# Mutating a minibinder against an HPA2-related acetyltransferase

A phenylalanine on a target loop is the landmark of this site, lying between a helix and a second loop that carries a histidine. The target belongs to the family of histone acetyltransferase HPA2 and related acetyltransferases, and the binder has 75 residues. All structures here are predicted, and the binding outcomes are computed from them rather than measured.

Target sequence: MEFRVAEYADFQSVAQLHAESWQTAYKGIMRQSYLDETVLEDKQLIWQTRLLNPPFSQHVLVAEEDGKLLGFICLFGNHNVDYGTIIDNLHVTPEAQRRGIAKQLIIQAVKWAEKFYPDNGVFLEVLADNANAIKFYEALGGNRELKQRMESPCGKYLDEYLYTWKRPAELSEGCNVLA

Starting binder: MKKITKEEFKERNKGALATFEFFQEFVSKMKDPKVSTEVERKINPETGHPYLDVYVKVNGRLAYFNFDLKGYEEQ

Computed backbone of the complex, before any changes:
Amino acid sequence: MEFRVAEYADFQSVAQLHAESWQTAYKGIMRQSYLDETVLEDKQLIWQTRLLNPPFSQHVLVAEEDGKLLGFICLFGNHNVDYGTIIDNLHVTPEAQRRGIAKQLIIQAVKWAEKFYPDNGVFLEVLADNANAIKFYEALGGNRELKQRMESPCGKYLDEYLYTWKRPAELSEGCNVLA
Amino acid sequence: MKKITKEEFKERNKGALATFEFFQEFVSKMKDPKVSTEVERKINPETGHPYLDVYVKVNGRLAYFNFDLKGYEEQ
């Protein structure tokens, strides 16, 4: 198992994993035509753009084993003046989900946030209908700050919760306690 | 030398500029895209130098572009 910073050559595998995660997790929540016909192309554009010349405020880590991508995490430092650094994406393959790889990705990514954004909090957004993600982040000590309505890429308006940690260390400590 | 020329700025930021052009060309082919852009001058916490932070949304997508402003005088 290797954790490393994503490189440009990773954009296709990251886009594929991201699209597949959405196709599974958001089945019945997002428009099926978007999930079936569009989401992969959208993620390919996003990840090609993000990895071609990464901004310094962006941090993307991949988990890899035997040349196979098992998961990734994406952070943007100081994304919000009140809540700090965002975890924009965290996805792992189904076979990796039983191995604690999501928590390990968080632990590694938080080291970057501690180094460059130590006085900022960490936060993320999760769809209100994603019960598994809600349970996961609450078990990591996340505080539900608010509920907001967002326009999704498929065109539907969906409700989401904002989850926060006041310091990066609180999130990494939550990962260790839950283990 | 404390200041850099427009050509030095472009060379220093050629990767970011090329990526921004790639993104703009893709968007130009989209049907009725909802585009918004937020621009802010910030300080890079790693280097202490100023940069331009450009945040672009396209139909809910998020893309960040950073342009290094070290030694460049704004107009």

At the start, the binder's first helix lies against target Leu45, Gln48, Thr49 and Leu52. Its three strands and a connecting loop gather around the landmark, target Phe56, and also reach target Pro55, Phe76 and His79. Every mutation is made in the binder, on the best design so far, called the incumbent.

## 1. F23L

If the binder is given F23L, it will likely bind the target far better. In the first helix, Phe23 only grazes target Thr49, and leucine makes similarly light contact with target Leu45 and Thr49. More changes nearby: binder Gly15 and Thr19 gain hydrogen bonds to target Asn53, and binder Phe22 trades target Leu45 for Leu52. The smaller side chain may let the helix settle more closely. This mutant becomes the incumbent.

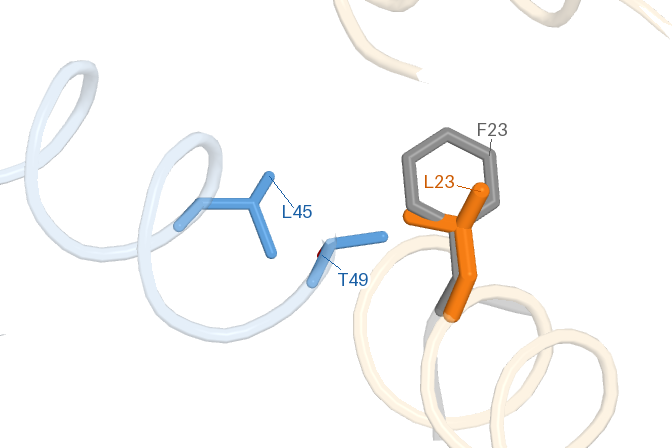
F23L beside target Leu45 and Thr49, with the old side chain gray, the new one orange and target residues blue. Here and below, any dashes link polar atoms that lie close in one sampled model; the description keeps to bonds found in a majority of the models.

## 2. R61D

Relative to the incumbent, R61D probably binds the same. On the third strand, Arg61 forms salt bridges with target Asp88 and Glu125, whereas aspartate pairs with target Lys43 and rests against Ile46. With both charges within reach, one pairing apparently substitutes for another. The mutation is not kept.

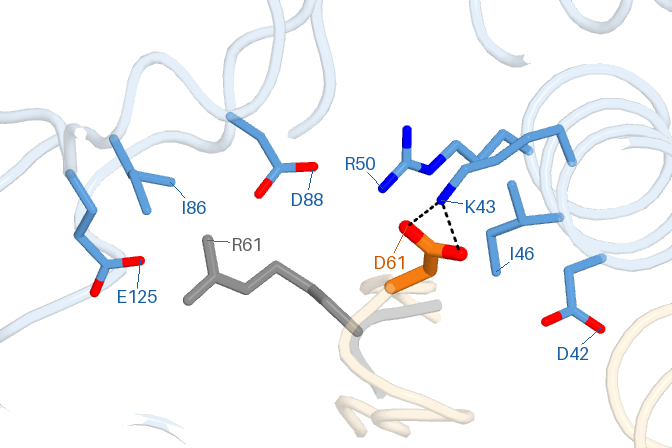
R61D among target residues including Lys43, Ile46, Asp88 and Glu125.

## 3. G15S+N59V

In the prediction, G15S+N59V seems strongly unfavorable to binding. In the incumbent, the backbone of helix residue Gly15 hydrogen-bonds to target Asn53, and loop residue Asn59 brushes target Pro153. The mutant cannot be placed reliably on the target, so there are no new contacts to reveal which mutation does the damage. Both are dropped.

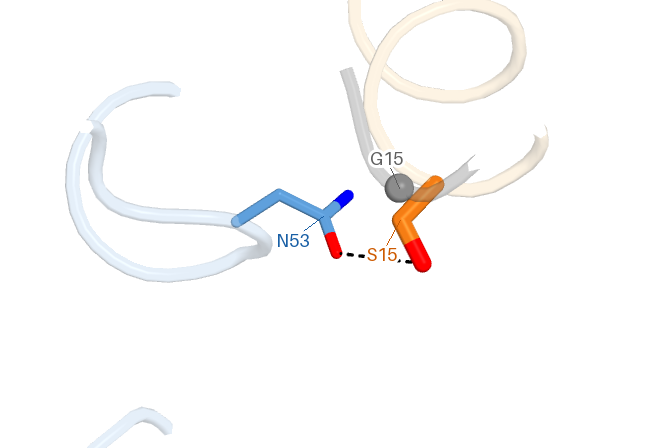
G15S beside target Asn53.

## 4. Y55Q

Given Y55Q, the binder is expected to bind the target worse. Tyr55, on the second strand, lies against target His79, and glutamine replaces that packing with a hydrogen bond. Binder Arg61 also loses its salt bridges. In this setting, the new polar contact may not repay the loss of the ring. The incumbent stands.

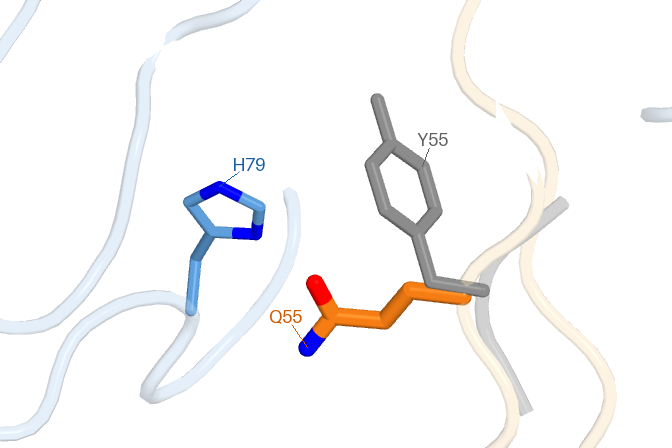
Y55Q beside target His79.

## 5. Y55Q+Y64V

Relative to the incumbent, Y55Q+Y64V is predicted to bind better. On the third strand, Tyr64 touches target Phe76 and hydrogen-bonds to His79, while valine nestles against target Pro55 and Phe76. Binder Gln55 now packs against target His79 and hydrogen-bonds to both its side chain and its backbone.

Since Y55Q alone is a setback, Y64V makes the difference in this background. Plausibly, the compact, strand-favoring valine fits the nonpolar patch and leaves the histidine free for glutamine. Both mutations are carried forward.

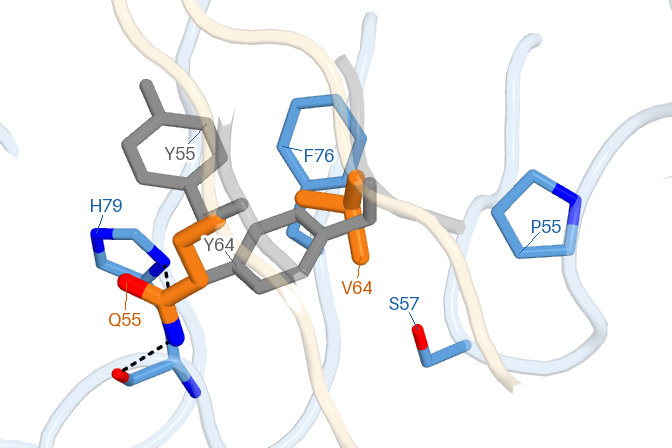
Y55Q+Y64V with target Pro55, Ser57, Phe76 and His79.

## 6. N66Y

Modelled in the incumbent, N66Y seems highly unfavorable to binding. Asn66, on the third strand, fits against target Pro55 and Phe56 and hydrogen-bonds to the backbone of Phe56 and Ser57, as well as to the Ser57 side chain. The mutant has no dependable docked structure. Tyrosine is probably too large here and cannot reproduce the amide's bonding, so Asn66 stays.

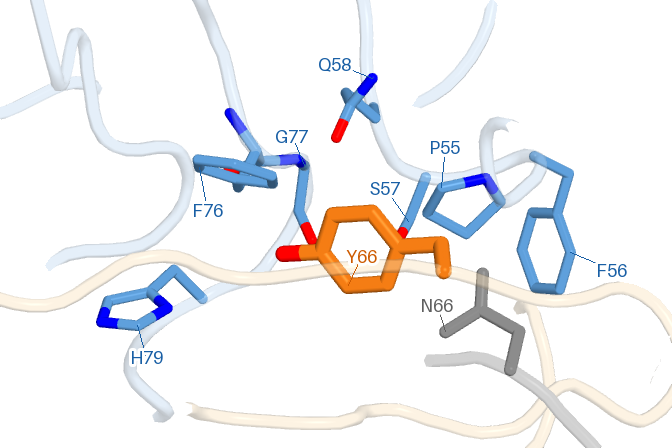
N66Y overlaid on the earlier design's pose, near target Pro55, Phe56 and Ser57.

## 7. V64G+F65G

With V64G+F65G, the binder is expected to bind far worse. Val64 covers target Pro55 and Phe76, and its neighbor Phe65 meets target Thr49; the glycines scarcely reach Pro55. Binder Thr19 also loses its packing on the target helix. Lost nonpolar surface and a floppier third strand could both contribute, though the two mutations are not separated. Neither is kept.

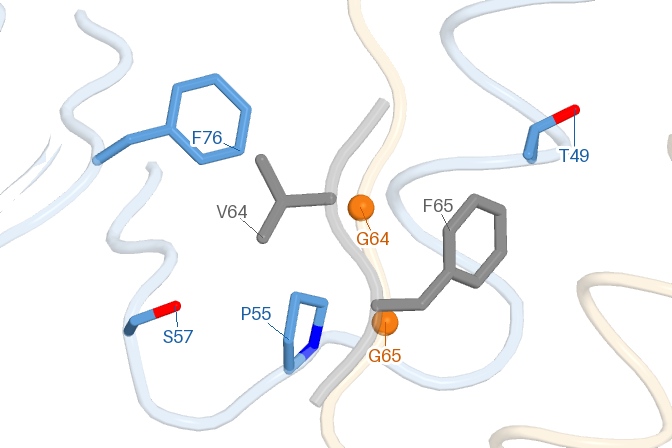
V64G+F65G with target Thr49, Pro55, Ser57 and Phe76.

## 8. K34T

Compared with the incumbent, K34T is predicted to bind about the same. Lys34 extends from a binder loop to form a salt bridge with target Glu151, which the shorter threonine hardly touches. The ion pair seems to add little, perhaps because water competes for both charges. Lys34 remains.

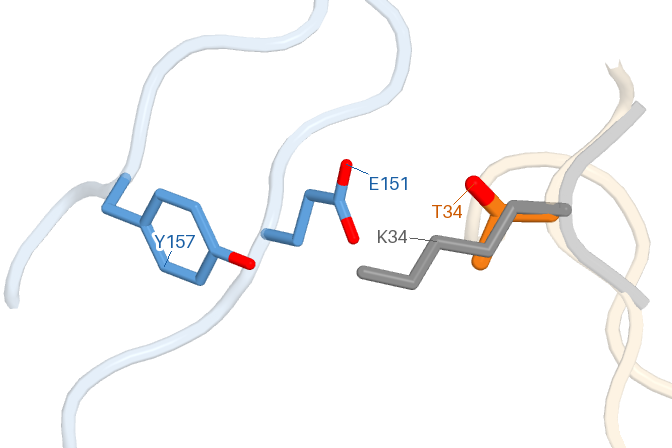
K34T near target Glu151 and Tyr157.

## 9. G15H+E46Y

It seems that G15H+E46Y is inconsequential for predicted binding. In the binder helix, His15 leans on target Asn53 in place of glycine's backbone hydrogen bond. In the binder loop, Tyr46 keeps glutamate's contact with target Phe116, adds packing on Phe56 and hydrogen-bonds to Trp112. The added contacts bring no net benefit, although opposing effects could be cancelling. The incumbent is unchanged.

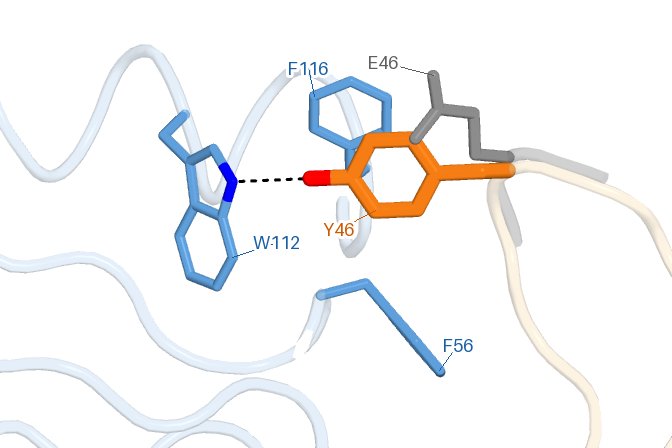
E46Y with target Phe56, Trp112 and Phe116.

## 10. D53L

If the binder receives D53L, it is predicted to bind far worse. Asp53, on the second strand, only skims target Ser57, and leucine skims target Ser57 and Asn78. Binder Gln55 loses its bond to the backbone of target His79, while binder Lys42 gains one to target Asn78. These small changes do not explain so large a drop, though leucine may be ill suited to such polar surroundings. Asp53 stays.

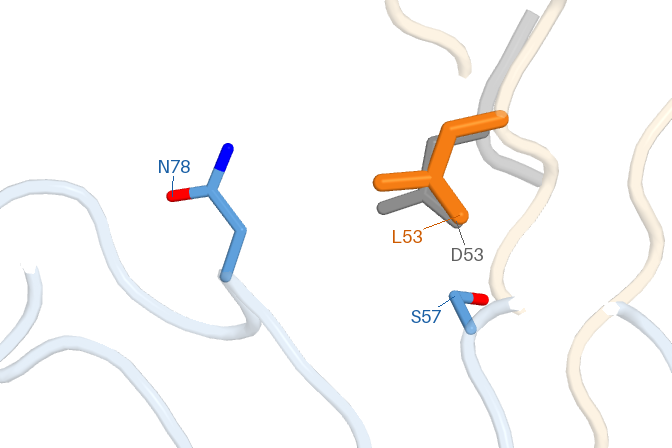
D53L beside target Ser57 and Asn78.

## 11. T19H+N44V

Relative to the incumbent, T19H+N44V is expected to bind far worse. Helix residue Thr19 sits against target Thr49 and Leu52 and hydrogen-bonds to Asn53, while Asn44, on the binder's first strand, touches target Phe56. No trustworthy complex emerges for the mutant. Histidine may crowd the meeting of the helices, but valine's share is unknown. Both are discarded.

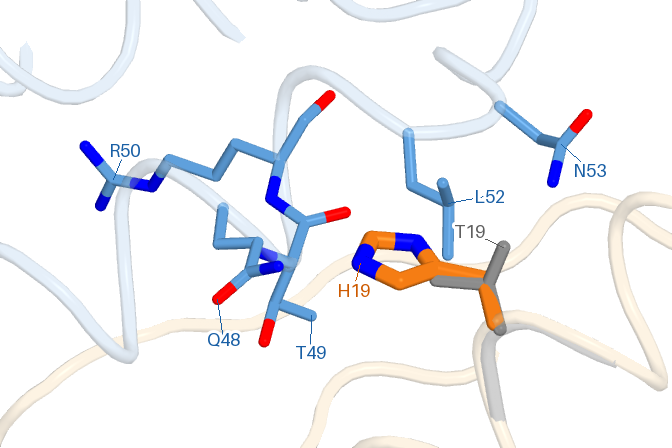
T19H overlaid on the earlier design's pose, near target Thr49, Leu52 and Asn53.

## 12. F26Q+R61S

Placed in the incumbent, F26Q+R61S seems favorable to predicted binding. In the binder helix, Gln26 preserves phenylalanine's contact with target Leu45. Binder Arg61 by now hydrogen-bonds to target Tyr34 but lies close to the like charge of target Lys43. Serine instead hydrogen-bonds to that lysine and still touches target Ile46, and binder Asn59 gains a bond to target Asp42.

Relief of repulsion is a plausible reason. It is compatible with the neutral R61D result, since arginine had acidic partners in that earlier design. Neither mutation is tested alone, however, so the credit goes to the pair, and both enter the incumbent.

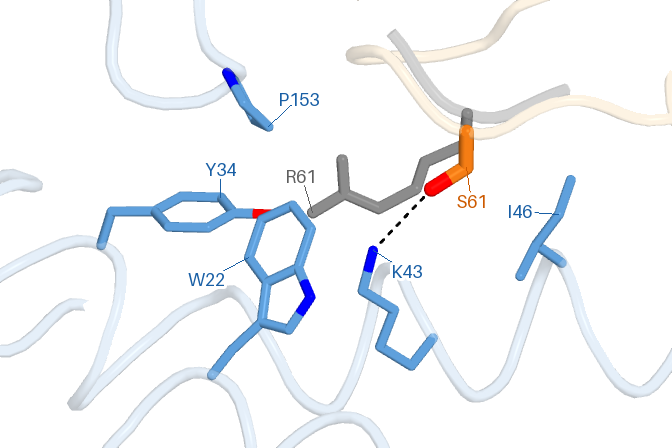
R61S among target residues including Tyr34, Lys43, Ile46 and Pro153.

## 13. Q26Y+K34R

Given Q26Y+K34R, the binder is expected to bind no differently. Tyr26 still meets target Leu45 and adds a hydrogen bond to Glu41. Binder Arg34 keeps the salt bridge to target Glu151 and adds a bond to the Ser152 backbone. Meanwhile, binder Asn59 and Ser61 lose their hydrogen bonds, possibly offsetting the gains. The pair is not adopted.

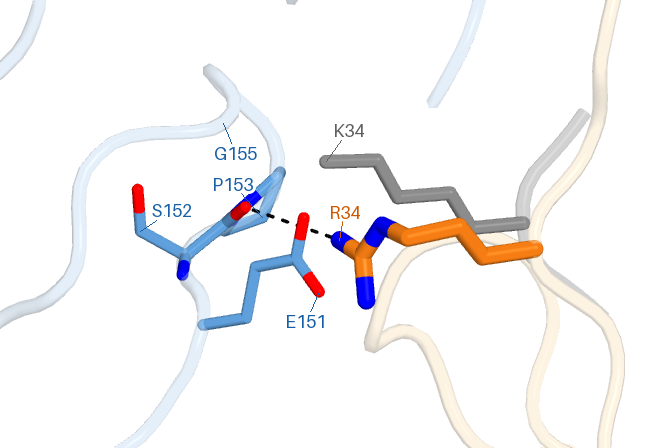
K34R with target Glu151, Ser152, Pro153 and Gly155.

## 14. F22A+A63E

Against the incumbent, F22A+A63E is predicted to bind worse. Phe22 spans target Gln48 and Leu52, which alanine cannot reach, and binder Thr19 and Leu23 lose packing too. On the third strand, Ala63 lightly touches target Ile46 and Thr49, while glutamate presses on Thr49. A thinner contact between the helices may be the cost, but so may the added charge. Neither mutation is retained.

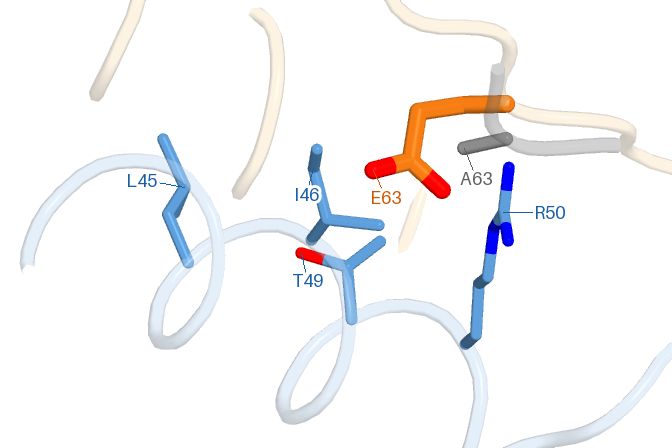
A63E with target Leu45, Ile46, Thr49 and Arg50.

## 15. Y51Q

In the modelled complex, Y51Q seems inconsequential for binding. Tyr51, on the second strand, rests against target Phe56, whereas glutamine makes no lasting target contact. Binder Pro45 and Glu46 pick up packing on Phe56, which may compensate for this and for contacts lost by binder Gln55, Val64 and Asn66. The incumbent keeps Tyr51.

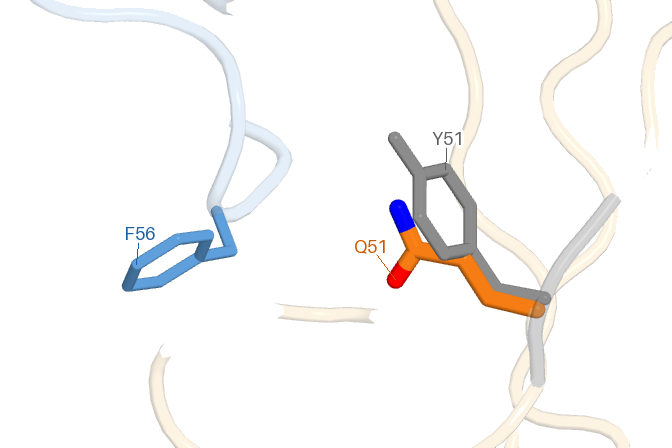
Y51Q beside target Phe56.

## 16. T19Y+E46Q

If the binder carries T19Y+E46Q, it is expected to bind worse. Tyr19 lies on target Leu52 and Asn53 but gives up threonine's hydrogen bond to Asn53 and its contact with Thr49. Binder Phe22 also leaves target Leu52. In the loop, Gln46 touches target Phe116 just as glutamate does. The contacts point toward position 19 without isolating it, and both mutations are dropped.

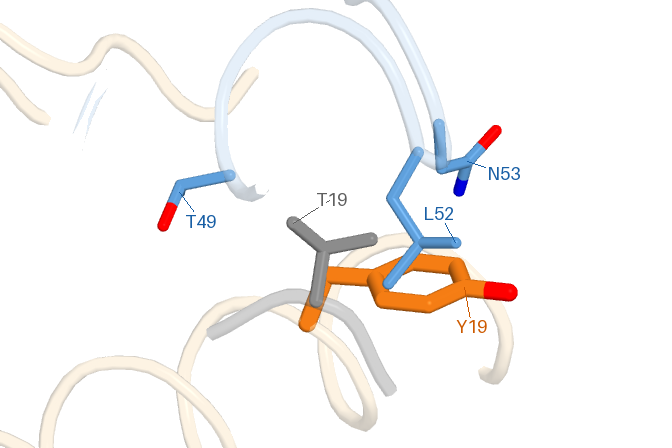
T19Y with target Thr49, Leu52 and Asn53.

## 17. P45E+N59E

Relative to the incumbent, P45E+N59E is predicted to bind far worse. In the binder's loops, Pro45 lies against target Phe116 and Tyr117, and Asn59 hydrogen-bonds to target Asp42. Neither glutamate holds a steady contact, and the binder shifts on the target. Losing a rigid nonpolar ring beside aromatics could be responsible, as could putting an acid near an aspartate. The incumbent stands.

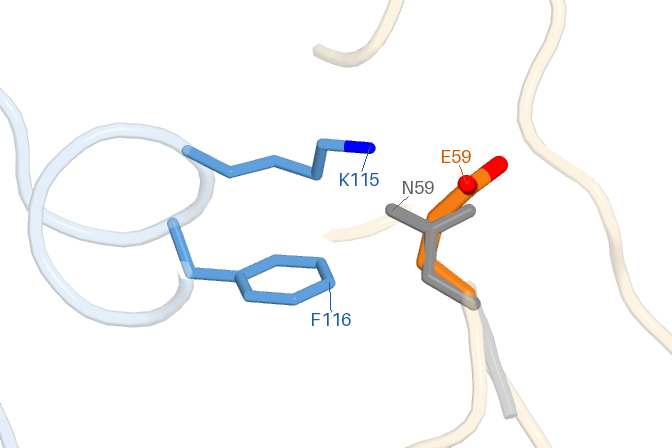
N59E, with the old binder overlaid on the new pose and target Lys115 and Phe116 drawn.

## 18. Q26M

It seems that Q26M, when placed in the incumbent, leaves predicted binding unchanged. Methionine contacts target Leu45 as glutamine does, and binder Phe22 regains contact with that leucine. A more hydrophobic side chain apparently offers no advantage at this helix position, so Gln26 stays.

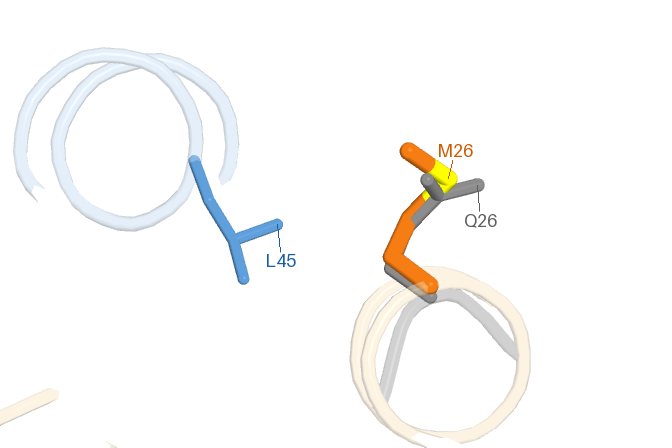
Q26M beside target Leu45.

## The resulting design

The best design overall is mutant 12, which carries F23L+F26Q+Y55Q+R61S+Y64V relative to the start. It is predicted to bind far better than the starting binder, and its interface is modelled with confidence.

Final binder: MKKITKEEFKERNKGALATFEFLQEQVSKMKDPKVSTEVERKINPETGHPYLDVQVKVNGSLAVFNFDLKGYEEQ

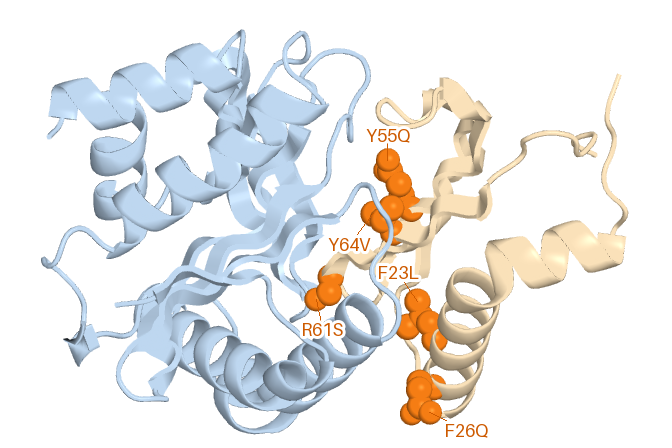
The whole final complex, with the target pale blue, the binder pale orange and the side chains that differ from the start as orange spheres.

## What this target wants from a binder

Along the target helix, the predictions favor leucine over phenylalanine at binder position 23, the clearest gain from a single mutation. Paired mutants also support a small hydrogen-bonding threonine at 19, facing target Asn53, and phenylalanine at 22, against target Gln48 and Leu52.

On the binder's strands, the predictions favor asparagine at 66 for the backbone of target Phe56 and Ser57, and glutamine at 55 for target His79, provided a compact valine at 64 covers target Pro55 and Phe76. Binder Asp53 is worth keeping despite its faint contact, as are Phe65, Pro45 and Asn59 on the less direct evidence of pairs. A small, neutral serine at 61, near target Lys43, is favored together with glutamine at 26.

Binder positions 26, 34 and 51 appear tolerant, and extra contacts from 34 or 46 bring no computed gain in the pairs tried. The predictions argue against bulky rings at 19 or 66, leucine at 53, glycines at 64 and 65 together, and glutamates at 45 and 59 together.